The target was a purine-binding chemotaxis protein.

Target sequence: MNTNFPLNRHYKFLCFHLTPEIQAMLSTNMIREIIKIAPNHIVPIYGVLSSVMGVYHRRGEVLWVVDLACLFTLSPFLQESYHNPYSIIVMRQDNKVIGLAVRQIGQLISYADLKPPEVLIKSIPWELAYCLNSEHQGKEKQLFLQLEGEKIFDLLKKKQLSY

Starting minibinder: MSKIKKLLKKLLKKFKKDKLFKKNIKILLEVVSDDGDDDDDEESIKEFYDNFFDFFFIFVKKK

Computed backbone of the complex, before any changes:
Amino acid sequence: MNTNFPLNRHYKFLCFHLTPEIQAMLSTNMIREIIKIAPNHIVPIYGVLSSVMGVYHRRGEVLWVVDLACLFTLSPFLQESYHNPYSIIVMRQDNKVIGLAVRQIGQLISYADLKPPEVLIKSIPWELAYCLNSEHQGKEKQLFLQLEGEKIFDLLKKKQLSY
Amino acid sequence: MSKIKKLLKKLLKKFKKDKLFKKNIKILLEVVSDDGDDDDDEESIKEFYDNFFDFFFIFVKKK
Repeated sequence: MNTNFPLNRHYKFLCFHLTPEIQAMLSTNMIREIIKIAPNHIVPIYGVLSSVMGVYHRRGEVLWVVDLACLFTLSPFLQESYHNPYSIIVMRQDNKVIGLAVRQIGQLISYADLKPPEVLIKSIPWELAYCLNSEHQGKEKQLFLQLEGEKIFDLLKKKQLSY
Repeated sequence: MSKIKKLLKKLLKKFKKDKLFKKNIKILLEVVSDDGDDDDDEESIKEFYDNFFDFFFIFVKKK
């Protein structure tokens, strides 16, 4: 019985790769835009967490850019190749805006087509687990790699304060 | 001089003994100075202040 049909029920998730083996999703409600930035256009800032790539300046806006896989303590190989272009998910929450660098953008999927990813790892780093949707009503009790953008902001703050 | 540049220069004076901080502020001054046709738009100044300094003190500093 499909009784919940709000007009915006069709909003979607953007899928993307954190590693070749691990995919994640972020609600498009959190996404302002997606841009591609050549790695040499990100200006590094010294003394920051290794996951913080630096800043990108465009038309009066300064955007902090974070390597999302690095923040989640996933494969270090994502950091080694500056020839690989980064797709940047520009995430907004209220007055906060940050760029999330990911290796590969996937598809938009609607909530009705949501399929939980296969569990690809025996254990995930606590940073990734921290940012997962905690309100998931698991039909299969599977770990969804659906990220909550608010928790990504919180994780950055948490790691910097303990650094 | 824009309000953003004035603030960055003020921070340079306030933290003059912190070489790393000064280096980062000088980098930021060069970054924002490349935008020669963007004048002091109050909304741009607010976005810069809200996005940059909140994250800057989170990322760069521990105090």

All structures and effects on binding were computed by a model, and none was measured.

## Mutant 1: N24D

N24D placed a negative charge in the second helix of the starting design, the first template, which had no reliable position on the target. The mutant was predicted to bind worse and was dropped. It could not be placed either, so no contacts explained the loss.

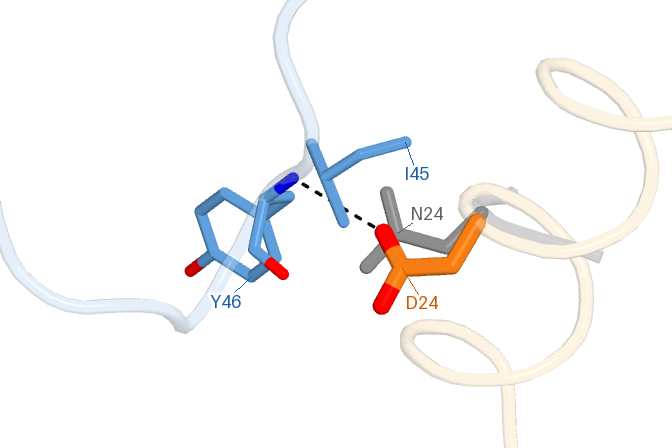
N24D near target I45 and Y46, with the old side chain gray, the new one orange and target residues blue. Dashes in these pictures mark polar contacts in a single prediction; the discussion ignores those that don't recur across predictions.

## Mutant 2: D37H and I58V

D37H removed a charge from a binder loop, and I58V shortened a side chain in the third helix. Neither original residue had assignable contacts. Predicted binding was about the same, and the template stayed. The binder still lacked a definite pose.

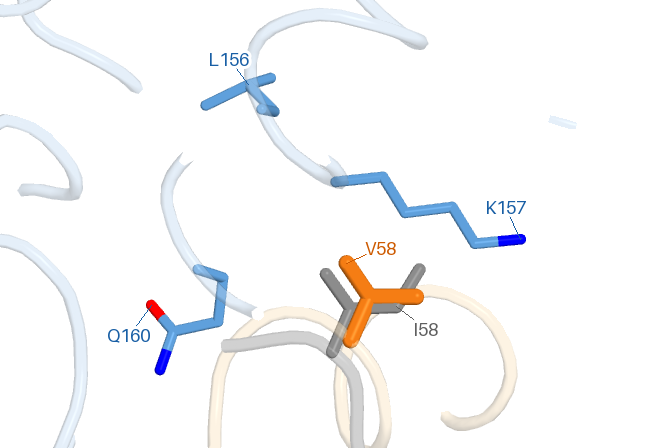
I58V beside target L156, K157 and Q160.

## Mutant 3: V31R and I58W

V31R added a positive charge to the second helix and I58W a large ring to the third, at sites without known partners. The mutant was predicted to bind no better or worse and was set aside. Its placement remained uncertain.

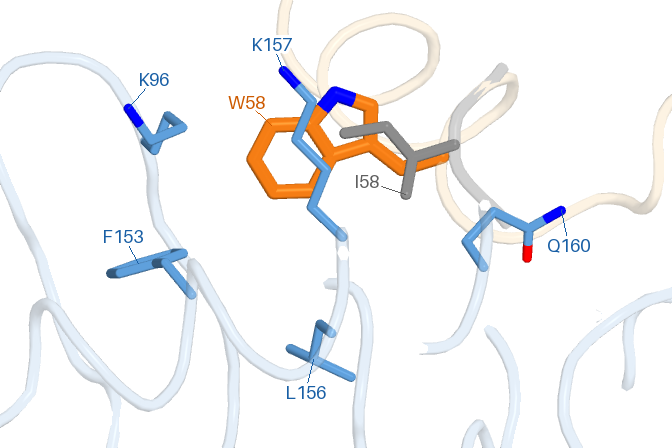
I58W with target K96, F153, L156, K157 and Q160.

## Mutant 4: K23Y and F56E

K23Y exchanged a charge for a ring in the second helix, while F56E did the reverse in the third. What the old residues touched was unknown. Worse binding was predicted, and the template stood. Without a dependable complex, the cause could not be traced.

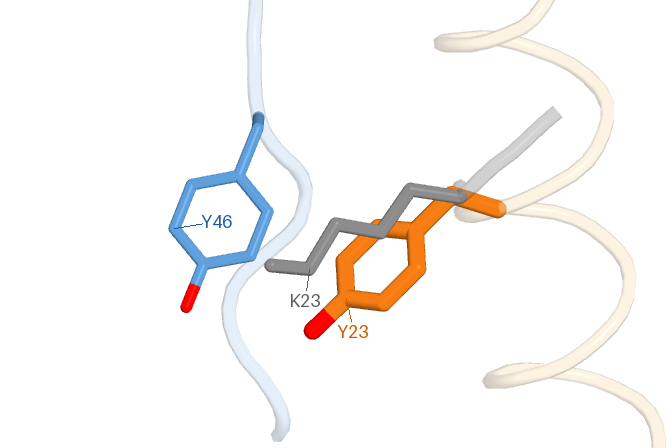
K23Y beside target Y46.

## Mutant 5: F55L and V60L

F55L replaced a ring in the third helix, and V60L lengthened a side chain just beyond it, again at sites without established contacts. This mutant was predicted to bind better and became the template.

A defined complex now emerged, with binder L55 against target W64, K96, I98 and F153, and binder L60 against target G47. Leucine may have fitted the largely hydrophobic patch more easily than a rigid ring, although neither mutation was tested alone.

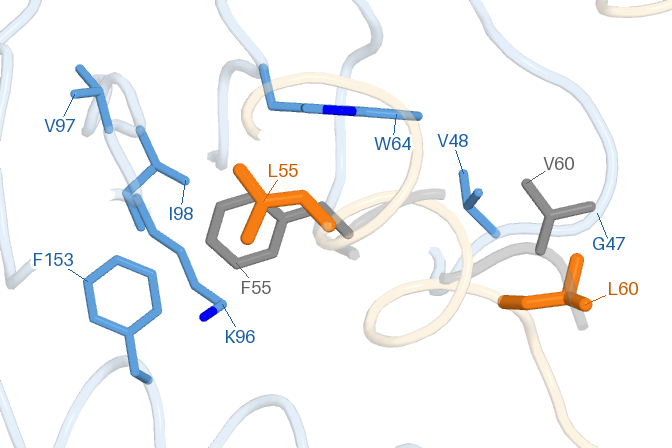
F55L and V60L with target G47, W64, K96, I98 and F153.

## Mutant 6: D38E and F56Y

D38E lengthened a loop residue that had no persistent partner. F56Y added a hydroxyl to a third-helix ring lying on target I45, V48 and W64. The pair was predicted to bind far better, and both were carried forward.

Binder E38 still made no lasting contact. Y56 kept target I45 and W64 but left V48, while binder L28 reached target V62. Its location made F56Y the likelier cause, perhaps because tyrosine suited a partly exposed site, but the contacts did not explain so large a gain.

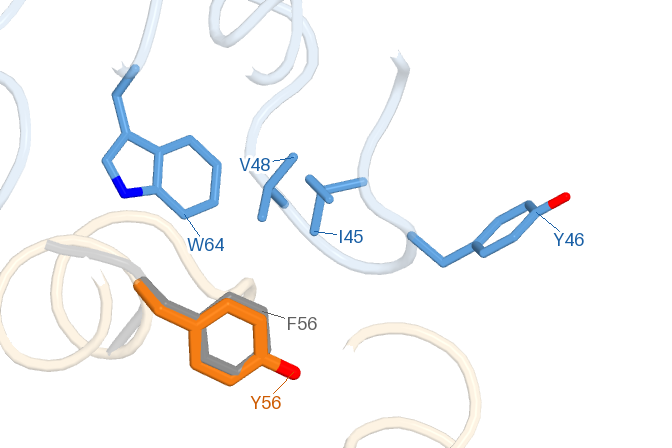
F56Y among target I45, Y46, V48 and W64.

## Mutant 7: N24D and N51E

N24D and N51E made two neutral residues acidic. Binder N24 had rested on target I45 and Y46 and hydrogen-bonded to the Y46 backbone, while N51, in the third helix, had grazed target W64, N95, K96 and V97. Predicted binding was far worse, and neither mutation was kept.

The defined pose disappeared. Aspartate lacks the hydrogen-bond donor of the asparagine side chain, a possible cause, though N51E could also have contributed.

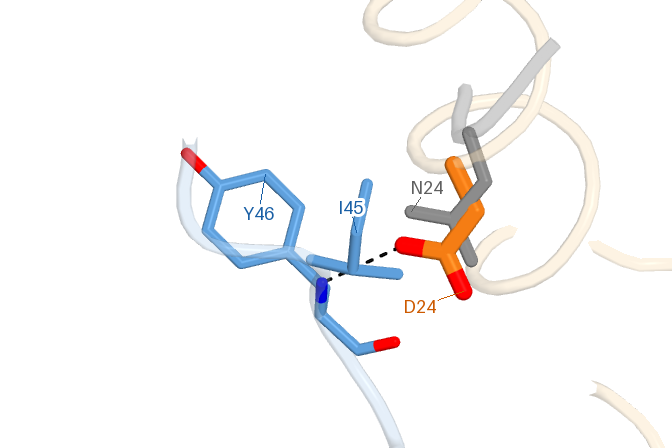
N24D beside target I45 and Y46.

## Mutant 8: N24D and D35A

Here N24D, next to target I45 and Y46, accompanied D35A in a loop. Binder D35 had touched target H57 and hydrogen-bonded to it and to the G60 backbone. The mutant was predicted to bind far worse and was discarded.

D24 retained the asparagine's contacts, including the bond to Y46, so loss of that bond was no general explanation for N24D. A35 still touched H57 but lost the hydrogen bonds. Despite some new packing elsewhere, binder F52 also left target V55, and binder L60 lost its bond to target Q160. Either the new charge or the loosened loop could have been responsible.

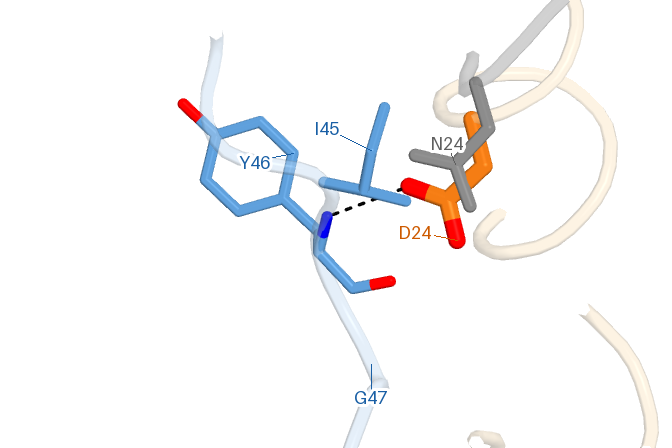
N24D with target I45, Y46 and G47.

## Mutant 9: F52L and L55V

F52L and L55V shrank two third-helix residues. F52 had covered target V55 and W64, its backbone hydrogen-bonding to W64, and L55 had met target W64, K96, I98 and F153. Far worse binding was predicted, so the template was retained.

The binder no longer settled in a clear position. Trimming both side chains probably left the hydrophobic surface around W64 poorly covered.

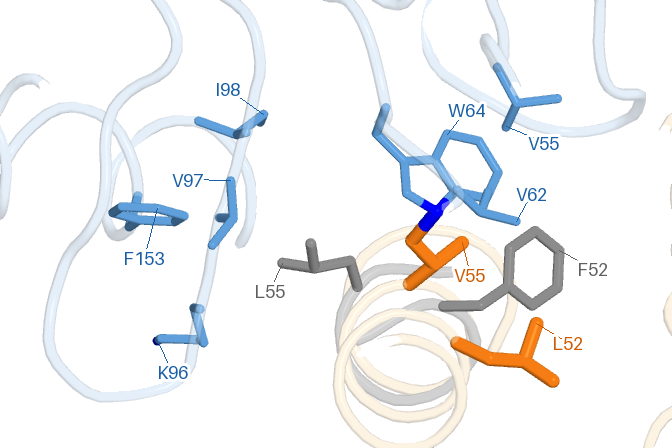
F52L and L55V with target V55, W64, K96, I98 and F153.

## Mutant 10: V31I

V31I added a carbon to a second-helix residue touching target V43 and H57. Predicted binding hardly changed, and valine stayed.

I31 kept the same partners, suggesting room for either side chain. A new bond from the binder's N51 backbone to target W64 may have offset contacts lost by binder L28 and D35.

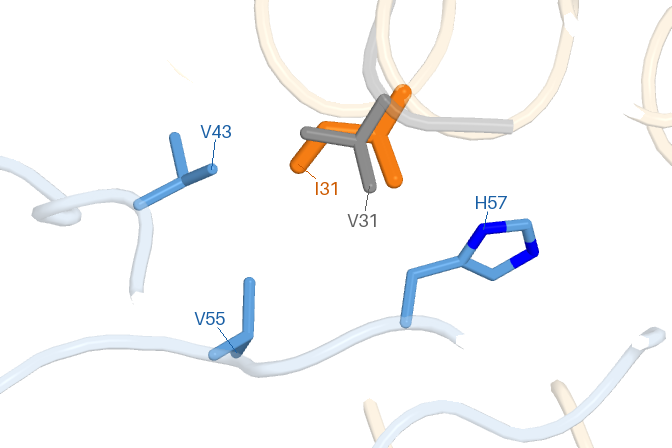
V31I near target V43, V55 and H57.

## Mutant 11: I58M and L60T

I58M altered a residue lying against target K157. L60T put a small polar side chain where leucine had touched target G47 and bonded through its backbone to Q160. The combination was predicted to bind worse and was not adopted.

M58 still met K157, but T60 only brushed the target. Binder F59 gained a bond to target Q160 while losing its backbone pairing with L49, and binder F57 lost its own bond to Q160. The end of the helix seemed to have slipped, though either mutation could have moved it.

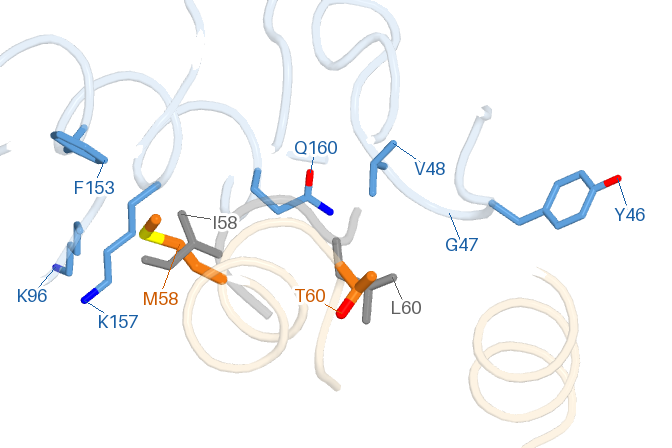
I58M and L60T with target Y46, G47, V48, K157 and Q160.

## Mutant 12: F48S

F48S replaced a third-helix ring, which had leaned on target V62, with a small polar group. Better binding was predicted, and the mutant became the template.

S48 touched target E61 and V62 and hydrogen-bonded to the V62 backbone. Nearby, binder S44 bonded to target E61, binder I45 met target G60, and binder Y49 met V62, although binder L28 and D35 lost contacts. The likely advantage was a hydroxyl that could satisfy an exposed backbone group of the target strand, as a phenyl ring could not.

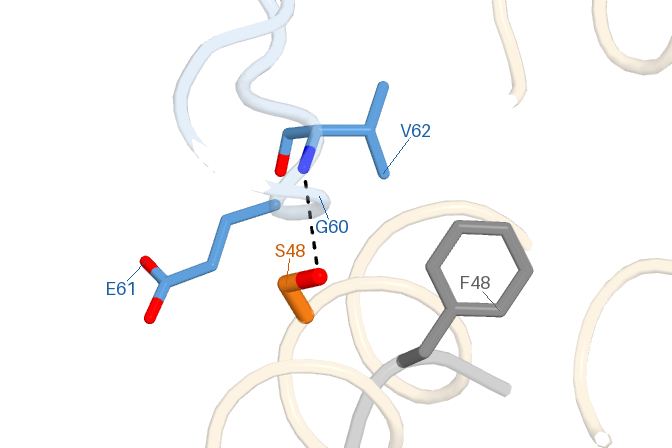
F48S beside target G60, E61 and V62.

## Mutant 13: N24D and F52I

N24D, at the contact with target I45 and Y46, was paired with F52I, which removed a ring spanning target I45, V55, V62 and W64. The mutant was predicted to bind far worse, leaving the template unchanged.

I52 held V62 and W64 but no longer reached target I45 or V55. D24 gained a bond to the target's G47 backbone, while binder V31, S44 and I45 lost contacts. Reduced hydrophobic coverage was a plausible cause, but it could not be separated from the charge at position 24.

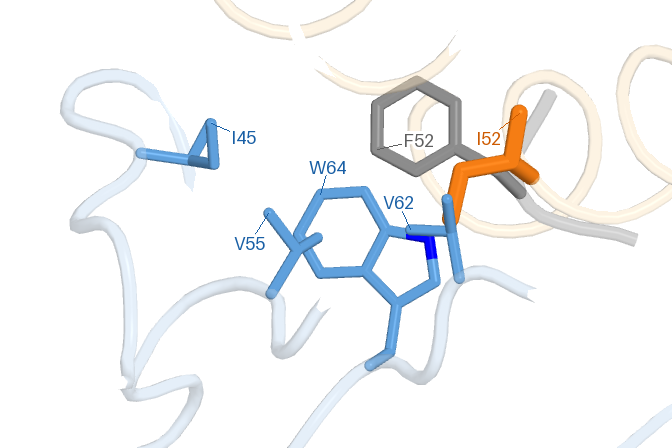
F52I among target I45, V55, V62 and W64.

## Mutant 14: I45M and F52K

I45M changed the third-helix residue touching target G60, and F52K substituted lysine for the ring on target I45, V55, V62 and W64. The prediction was for far worse binding, and both were dropped.

No reliable complex formed in the model. Burying a charge in that hydrophobic patch was probably more costly than the conservative I45M.

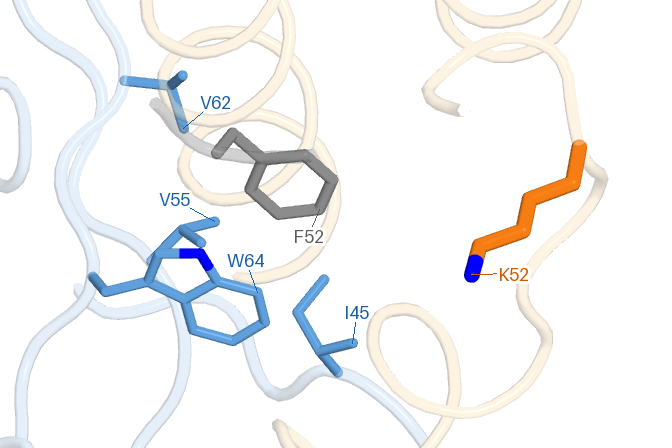
F52K, overlaid on the template's pose, with target I45, V55, V62 and W64.

## Mutant 15: V31I and S44E

V31I, facing target V43 and H57, came with S44E, which replaced a third-helix serine hydrogen-bonded to target E61. This mutant was predicted to bind about as well as the template, which was kept.

I31 preserved the valine's contacts. E44 lost the hydrogen bond and brought a like charge near E61, apparently at little cost, perhaps because solvent screened the repulsion.

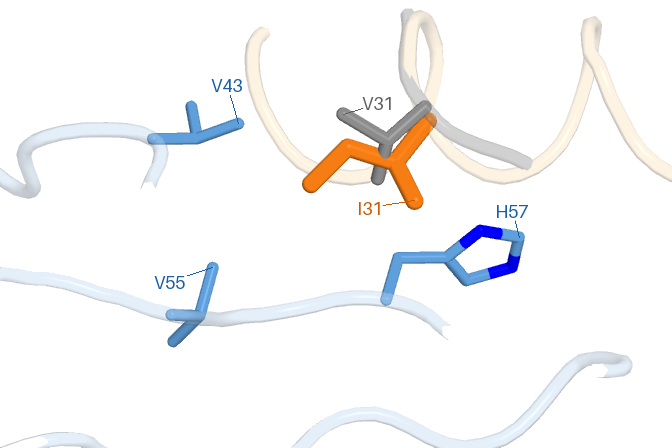
V31I with target V43, V55 and H57.

## Mutant 16: L55P and L60F

L55P put proline where leucine had contacted target W64 and K96, and L60F enlarged the residue at target G47 and Q160. Predicted binding became far worse, and the leucines stayed.

The binder could no longer be placed. Proline lacks a backbone amide hydrogen and probably distorted the third helix, though crowding by F60 was also possible.

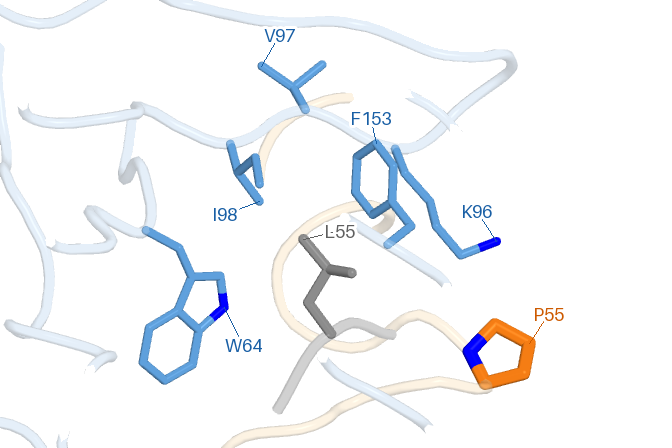
L55P, overlaid on the template's pose, with target W64, K96, V97, I98 and F153.

## Mutant 17: K23L and Y49F

K23L removed the charge from a residue lying on target Y46, and Y49F took the hydroxyl from a third-helix ring on target V62. Together they were predicted to bind far worse and were rejected.

Both new residues kept those partners. Binder N24 lost its packing against Y46 and binder L28 regained V62, modest shifts that did not account for the size of the loss.

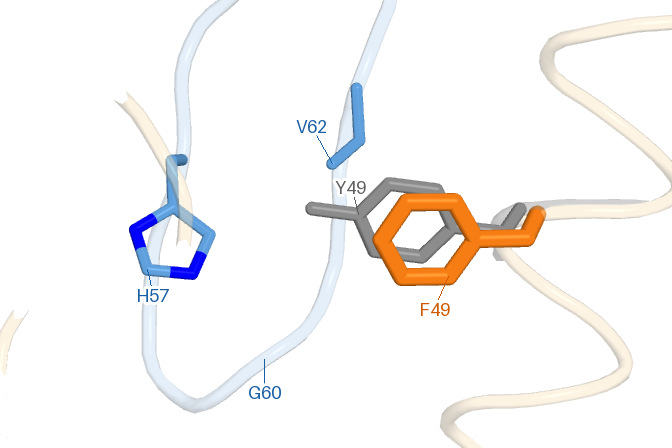
Y49F near target H57, G60 and V62.

## Mutant 18: L28M and F59M

L28M changed a second-helix residue that just reached target V62. F59M replaced a ring at the end of the third helix that touched target V48, V52, W64 and L156. Little change in binding was predicted, and neither was retained.

M28 settled against V62. M59 preserved the backbone pairing with target L49 and most of the packing, trading V48 for V66 and I98, while binder Y56 left target I45. Flexible methionine appeared to be an adequate substitute for the ring, unless the mutations offset each other.

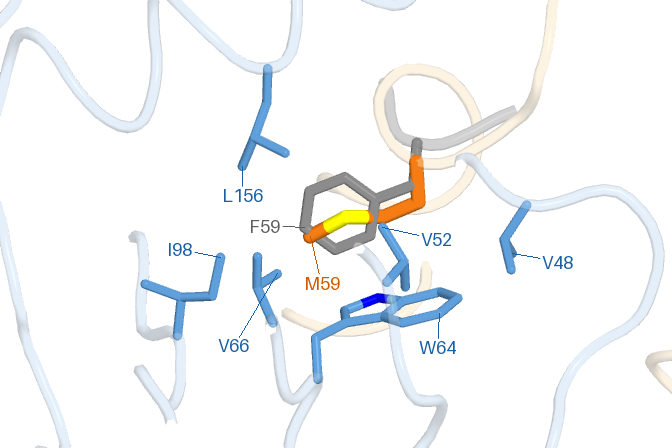
F59M among target V48, V52, W64, V66, I98 and L156.

## Mutant 19: S48Y

S48Y restored a ring where serine had touched target E61 and V62 and bonded to the V62 backbone. The mutant was predicted to bind about equally well, so serine remained.

Y48 touched E61 and kept that bond, while neighboring contacts rearranged. Since tyrosine matched serine and phenylalanine had fallen short, hydrogen bonding probably mattered more here than size.

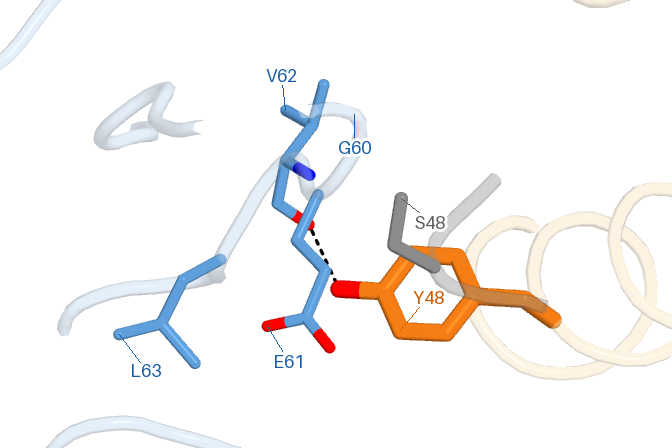
S48Y beside target G60, E61, V62 and L63.

## The resulting design

Mutant 12 was the best overall and was predicted to bind far better than the start. It carried D38E, F48S, F55L, F56Y and V60L.

Final sequence: MSKIKKLLKKLLKKFKKDKLFKKNIKILLEVVSDDGDEDDDEESIKESYDNFFDLYFIFLKKK

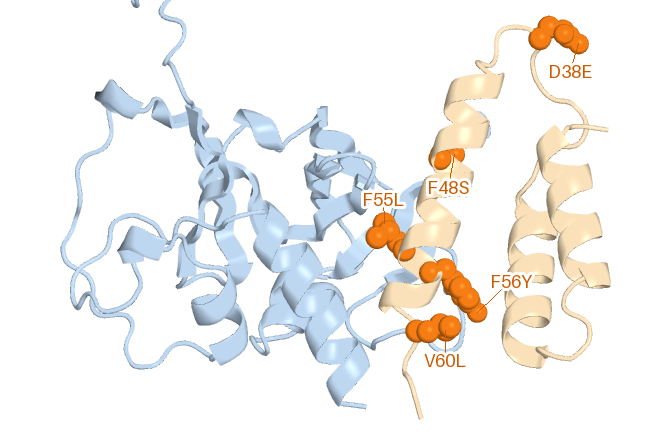
The final complex, with the target pale blue, the binder pale orange and the mutated side chains as orange spheres.

The predictions favored a binder whose third helix covered the hydrophobic surface around target W64, with phenylalanine at 52, leucine at 55, tyrosine at 56 and phenylalanine or methionine at 59. Hydrogen bonds flanked this core: a hydroxyl-bearing residue at binder position 48 engaged the target's V62 backbone, and the binder backbone from 57 to 61, with leucine at 60, engaged target G47, L49 and Q160. On the second helix, the favored residues were a neutral N24 against target I45 and Y46, and valine or isoleucine at 31.

The predictions argued against aspartate at binder position 24, smaller or charged residues at 52, valine or proline at 55, threonine or phenylalanine at 60, and K23L combined with Y49F. Most of these preferences came from paired mutations, so they were firmer for the combinations than for any single residue.